# Mutating a minibinder against a pyruvate:ferredoxin oxidoreductase core domain

The target was a bacterial pyruvate:ferredoxin oxidoreductase core domain-containing protein.

Target sequence: MSPDEYLPYQTGDSLVPPMAIAGEGYHFHVTGLTHDERGYPVMTADAQDKLIRRLVDKIRLNKNDIIKYREFQLEDADIVVCAYGITSRIAQFAVEMARNKGIRAGMLQLITVWPFADDRIRELSQQAKSFIVPEINAGQIVFEVERCAADRAKTVLVPCMGGSVHSPESILTAIREAAR

Starting binder: SELRKTASELLDNPALIKAIADRFKEWNPGFDEDEFRQFIKDMYERYGDVDMVFYFDEGKPPHFIVIRNN

All structures and binding changes were computed rather than measured, reflecting how a structure prediction model judged each variant's interface.

## Helix 3, strand 3 and the N28 loop

The first step, R37H in the binder's third helix, left predicted binding about unchanged. Neither arginine nor histidine kept up a contact with the target, which probably explains the indifference. A salt bridge appeared elsewhere, between binder K60 and target E169, without a net benefit. The starting design remained the reference, meaning the best design so far and the one on which the next mutation was made.

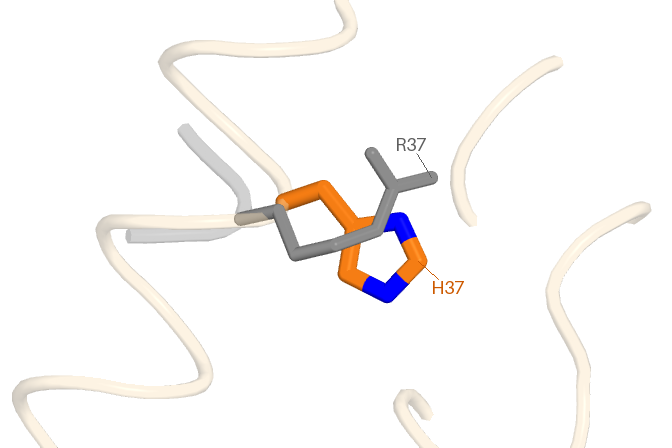
R37H, with the old side chain in gray and the new in orange; target residues, blue in the close-ups, are too distant to appear here. Each close-up shows one of several predicted models, with close polar atoms joined by dashes; the text follows the consensus of the predictions, so the two can differ.

V66R, in the binder's third strand, underperformed the reference in silico. Valine had formed a backbone hydrogen bond with target L157 and rested against L157 and P159. Arginine preserved the L157 interactions and added a salt bridge to target E146, but lost P159. The new charge pair apparently did not compensate for removing a compact, nonpolar side chain from a hydrophobic patch, and valine stayed.

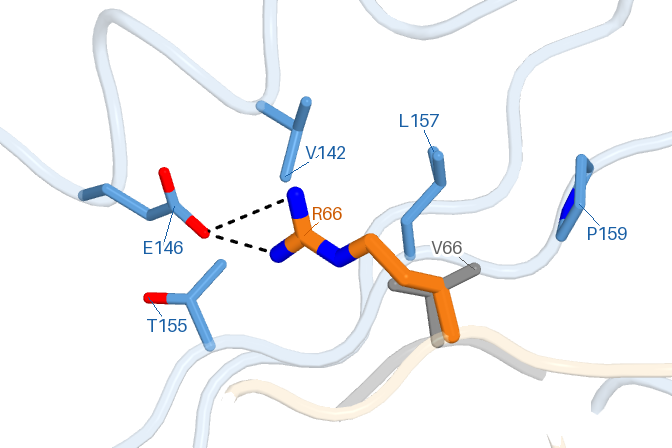
V66R beside target V142, E146, T155, L157 and P159.

The loop mutation N28D brought a large predicted loss and was dropped. Binder N28 had hydrogen-bonded to the backbone of target M161 and G162, whereas the variant could not be placed reliably on the target. Aspartate is nearly the same shape as asparagine, but it carries a negative charge and lacks the amide's hydrogen-bond donor. Either difference could matter beside backbone carbonyls.

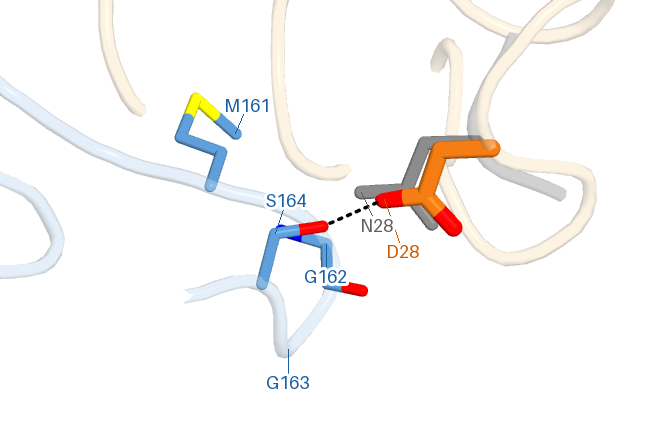
N28D with target M161, G162, G163 and S164.

With F39A in helix 3, the binder underperformed in silico by a wide margin. The phenylalanine ring had lain against target A138, P159 and M161. Alanine's methyl group cannot span such a surface, so lost hydrophobic packing is a likely cause, although no dependable model of the complex emerged. F39 was retained.

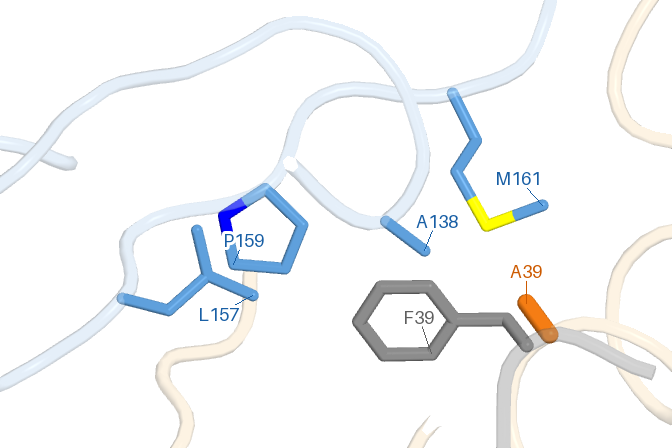
F39A near target A138, L157, P159 and M161.

Back on strand 3, V66I produced a large predicted loss. Valine's contacts with target L157 and P159 gave way to an uncertain binding arrangement, so no new contacts were available to explain the result. Isoleucine is only a methylene group larger, which may indicate a tight fit, though the flexible arginine had cost less. The reference was unchanged.

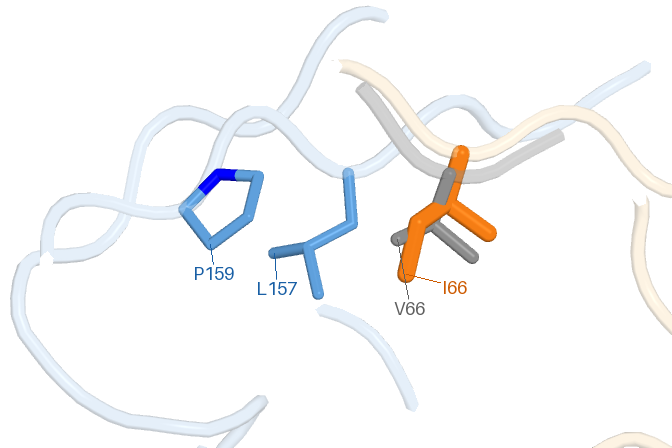
V66I laid onto the earlier design's pose, with target L157 and P159.

E35L, in helix 3, also underperformed heavily in silico and was set aside. The glutamate had only grazed target M161, and the leucine variant had no well-defined placement. Leucine might seem a natural neighbor for methionine, and so faint an original contact does not account for a loss of this size.

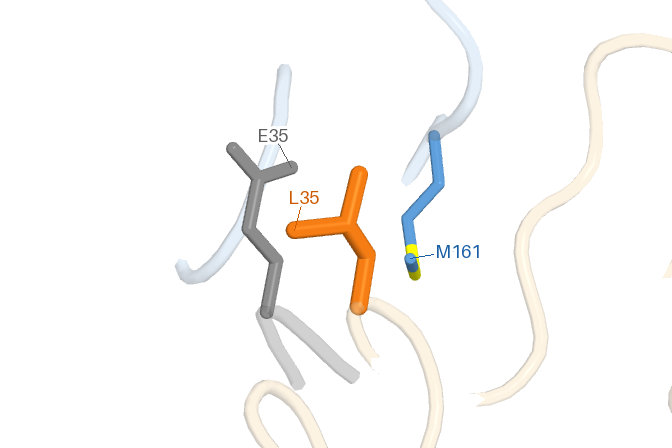
E35L next to target M161.

The next step combined N28F in the loop, M43I in helix 3 and N70Y at the C-terminus, for a large predicted loss. In the reference, binder N28 bonded to the target backbone at M161 and G162, binder M43 leaned on target A138 and L157, and binder N70 just brushed target K154. The variant's position on the target was unresolved. Removing the N28 amide is a plausible cause, but the mutations could not be judged separately, and none was kept.

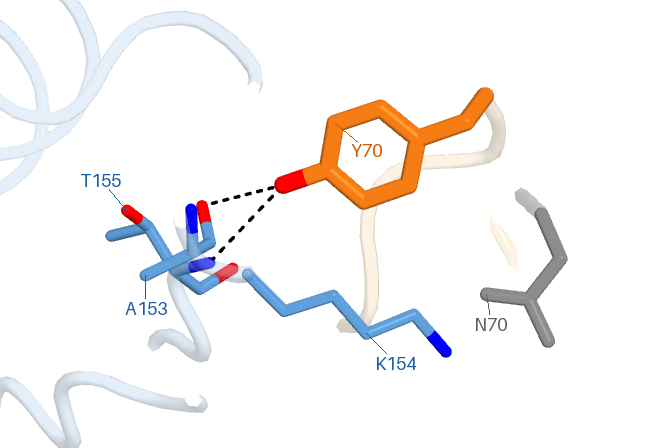
N70Y with target A153, K154 and T155.

F39E, in helix 3, gave another large predicted loss. The ring's packing against target A138, P159 and M161 was replaced by no trustworthy arrangement at all. Glutamate reaches farther than alanine, but its charge is costly to bury against nonpolar groups. Together, the two discarded substitutions suggest that this position needs both bulk and hydrophobicity.

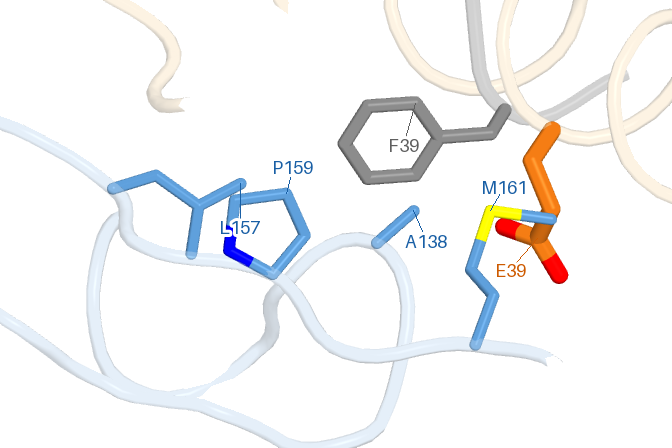
F39E among target A138, L157, P159 and M161.

Made together, N28S in the loop, E35D in helix 3 and I65V in strand 3 underperformed in silico. Serine only skimmed target M161, G162 and S164, without asparagine's hydrogen bonds. Aspartate, like the glutamate before it, hardly met target M161. Isoleucine had contacted target V156, V158, A174 and E177, while valine held only V158. Shortening the side chains at binder positions 28 and 65 may each have contributed, and the set was not adopted.

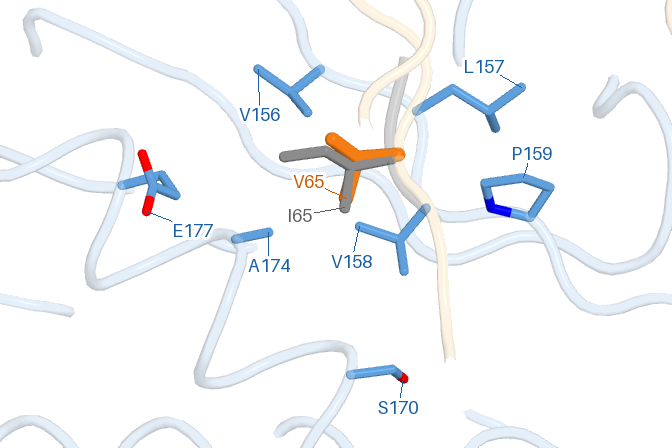
I65V with target residues including V156, V158, A174 and E177.

A large predicted loss followed F64G in strand 3. The phenylalanine had covered target P159 and M161, and without it the binder found no convincing position. Glycine removes the side chain and makes the backbone more flexible, so both the packing and the strand itself may have suffered. The starting design was still the reference.

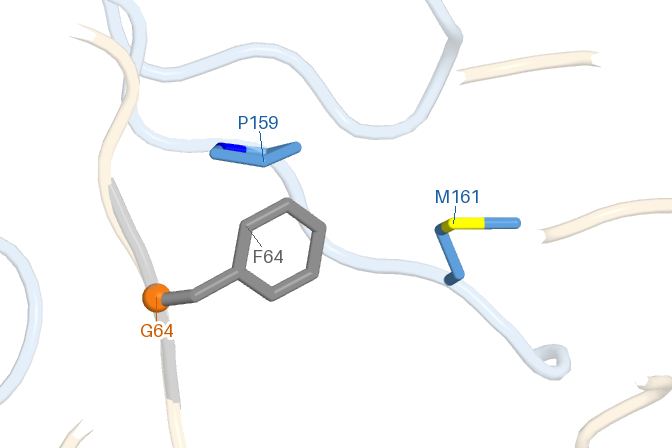
F64G laid onto the earlier design's pose, with target P159 and M161.

## The target helices around E169 and E146

The step combining F24H in helix 2, K41L in helix 3 and H63F in strand 3 outperformed the reference in silico. Binder positions 24 and 41 had no persistent target contact before or after. Binder H63 had packed against target S170 and T173 and hydrogen-bonded to T173. Phenylalanine gave up that bond but extended the packing to target E169. Binder K60 also gained a salt bridge to E169, while binder D57 came near the same glutamate, a potentially repulsive pairing.

Broader coverage of the target helix by F63 is a reasonable explanation, but no variant isolated it. All three mutations were carried forward in the new reference.

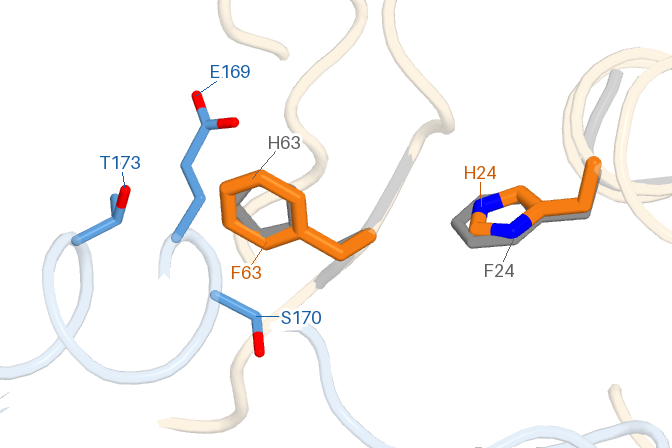
H63F and F24H, with target E169, S170 and T173.

M43V and R46Y in helix 3, together with the loop mutation D57K, caused a large predicted loss. Methionine had touched target L157, whereas the shorter valine made no lasting contact. Tyrosine sat against target F143, as arginine had. Lysine removed the like-charge pairing with target E169 but formed no stable interaction in its place. Binder F64 also lost its contact with target M161. The reduced nonpolar packing may have outweighed any electrostatic relief, and the reference stood.

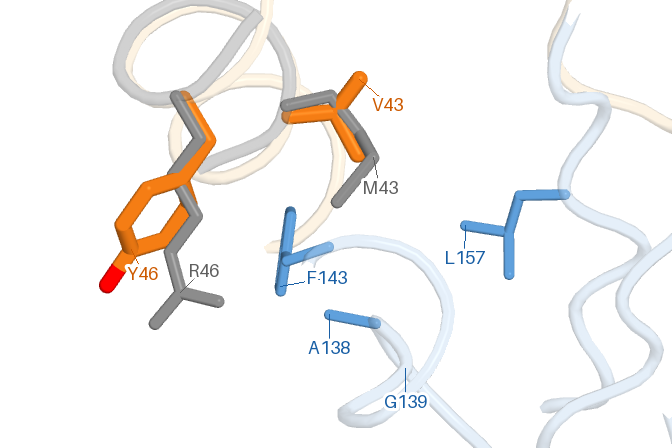
R46Y and M43V, with target A138, G139, F143 and L157.

R68Y, in the loop just past strand 3, yielded a predicted gain. Arginine had packed against target E146 and formed a salt bridge with it. Tyrosine lost the charge pair but lay against target V142, E146, T155 and L157, and its backbone hydrogen-bonded to that of T155. Elsewhere, binder N28 gained packing with target G162, while binder M43 and V66 lost packing with target L157 and P159, respectively. Longer strand pairing and wider contact were probably worth more than the salt bridge. This variant became the reference.

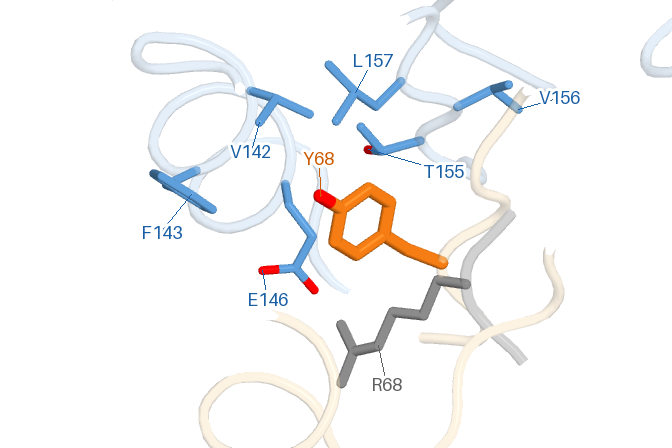
R68Y beside target V142, F143, E146, T155, V156 and L157.

At the same position, Y68L outperformed the tyrosine design in silico. Leucine kept the backbone bond to target T155 and the packing against E146 and T155, but no longer reached V142 or L157. Binder F39 picked up target N137, and binder M43 picked up target A138. Meanwhile, binder N28 lost its packing with target G162, and binder E2 approached the like-charged target E177.

A smaller nonpolar side chain may have let helix 3 settle more closely while preserving the strand pairing. A residue can thus touch less of the target and still improve the prediction for the whole interface. L68 was carried forward.

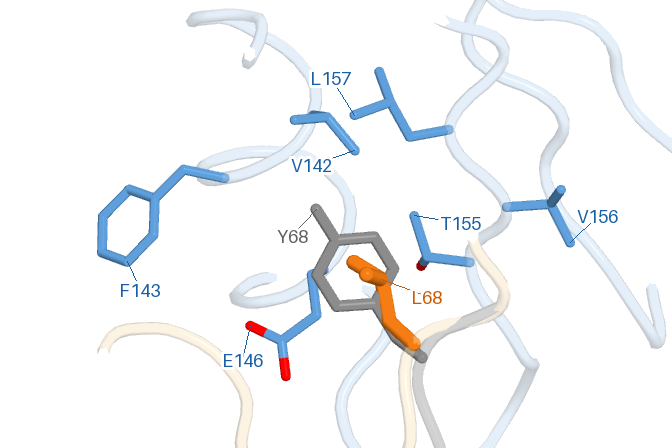
Y68L beside target V142, F143, E146, T155, V156 and L157.

## The target segment from L157 to G162

With N28L in the loop, M43Y in helix 3 and V66M in strand 3, the binder greatly underperformed in silico. Leucine lost asparagine's bonds to target M161 and G162, and methionine lost valine's hold on target L157 and P159. Neither found a steady replacement. Tyrosine met target W114 instead of A138 and L157, and the binder as a whole shifted. Also gone were binder F39's packing with target N137, binder Y47's hydrogen bond to the target F143 backbone, and binder E2's proximity to target E177. Changing several anchors at once probably undid the original fit, and the mutations were discarded.

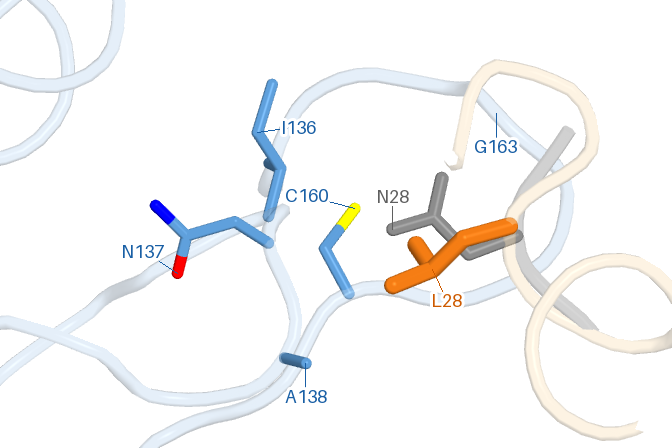
N28L, with the old binder laid onto the new pose and target I136, N137, A138, C160 and G163 drawn.

On its own, the loop mutation N28S led to a large predicted loss. Serine still hydrogen-bonded to the backbone of target G162, but not to M161 as asparagine had. The like-charge approach of binder E2 to target E177 also disappeared. A short hydroxyl side chain seems unable to match the amide's reach and geometry, so N28 stayed.

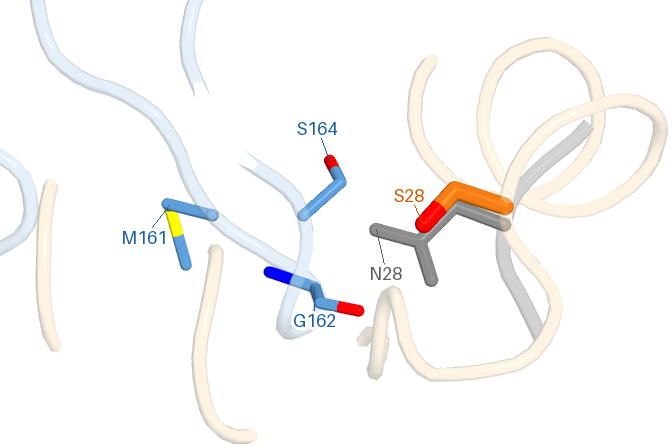
N28S with target M161, G162 and S164.

F64S, in strand 3, underperformed the reference severely in silico and was not kept. Where phenylalanine had rested on target P159 and M161, the serine variant could not be positioned with any certainty. Serine lacks glycine's unusual flexibility, so their similar outcomes point to the missing ring as the likely shared cause.

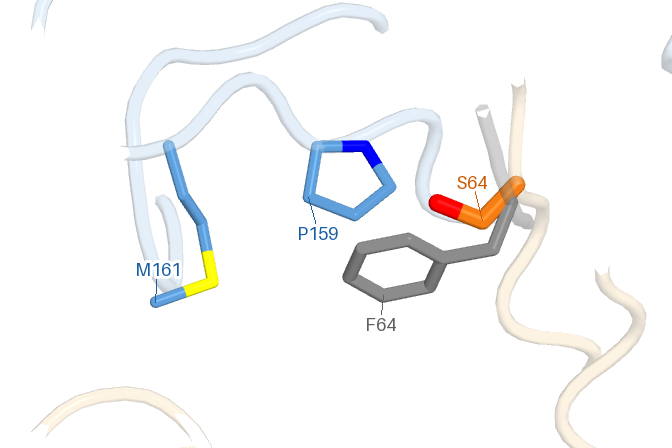
F64S laid onto the earlier design's pose, with target P159 and M161.

## The whole interface

The best design carried F24H, K41L, H63F and R68L, which together gave a large predicted gain over the start and a confidently modelled interface.

Final binder: SELRKTASELLDNPALIKAIADRHKEWNPGFDEDEFRQFILDMYERYGDVDMVFYFDEGKPPFFIVILNN

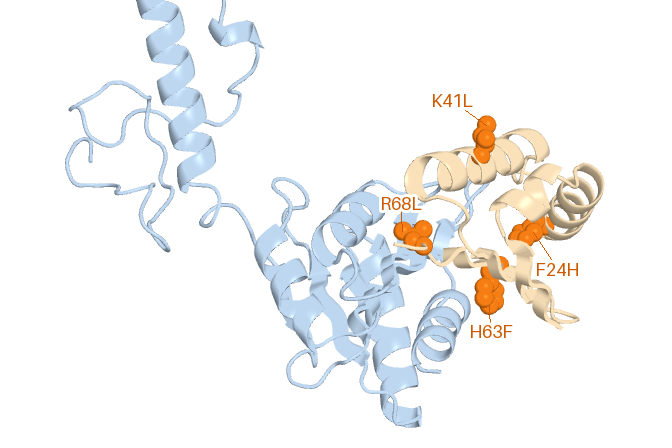
The final complex, with the target in pale blue, the binder in pale orange and side chains that differ from the start as orange spheres.

The predictions favored a binder that paired its backbone with the target's strand, through V66 to target L157 and L68 to target T155, and covered the adjoining hydrophobic surface. That meant large nonpolar rings at binder positions 39 and 64, over target P159 and M161, and a compact valine at 66. At binder position 28 they favored asparagine, whose amide engaged the backbone of target M161 and G162. At binder position 68, leucine was preferred to tyrosine, and tyrosine to arginine.

Support for binder M43, F63 and I65 was less direct, because those positions changed only alongside others. Their modelled contacts suggested nonpolar side chains large enough to reach across the neighboring target surface.

The predictions argued against shrinking binder F39 or F64 or making them polar, replacing N28, enlarging V66, or putting leucine at position 35. They also gave no reason to trade close nonpolar packing or backbone hydrogen bonds for a salt bridge to target E146.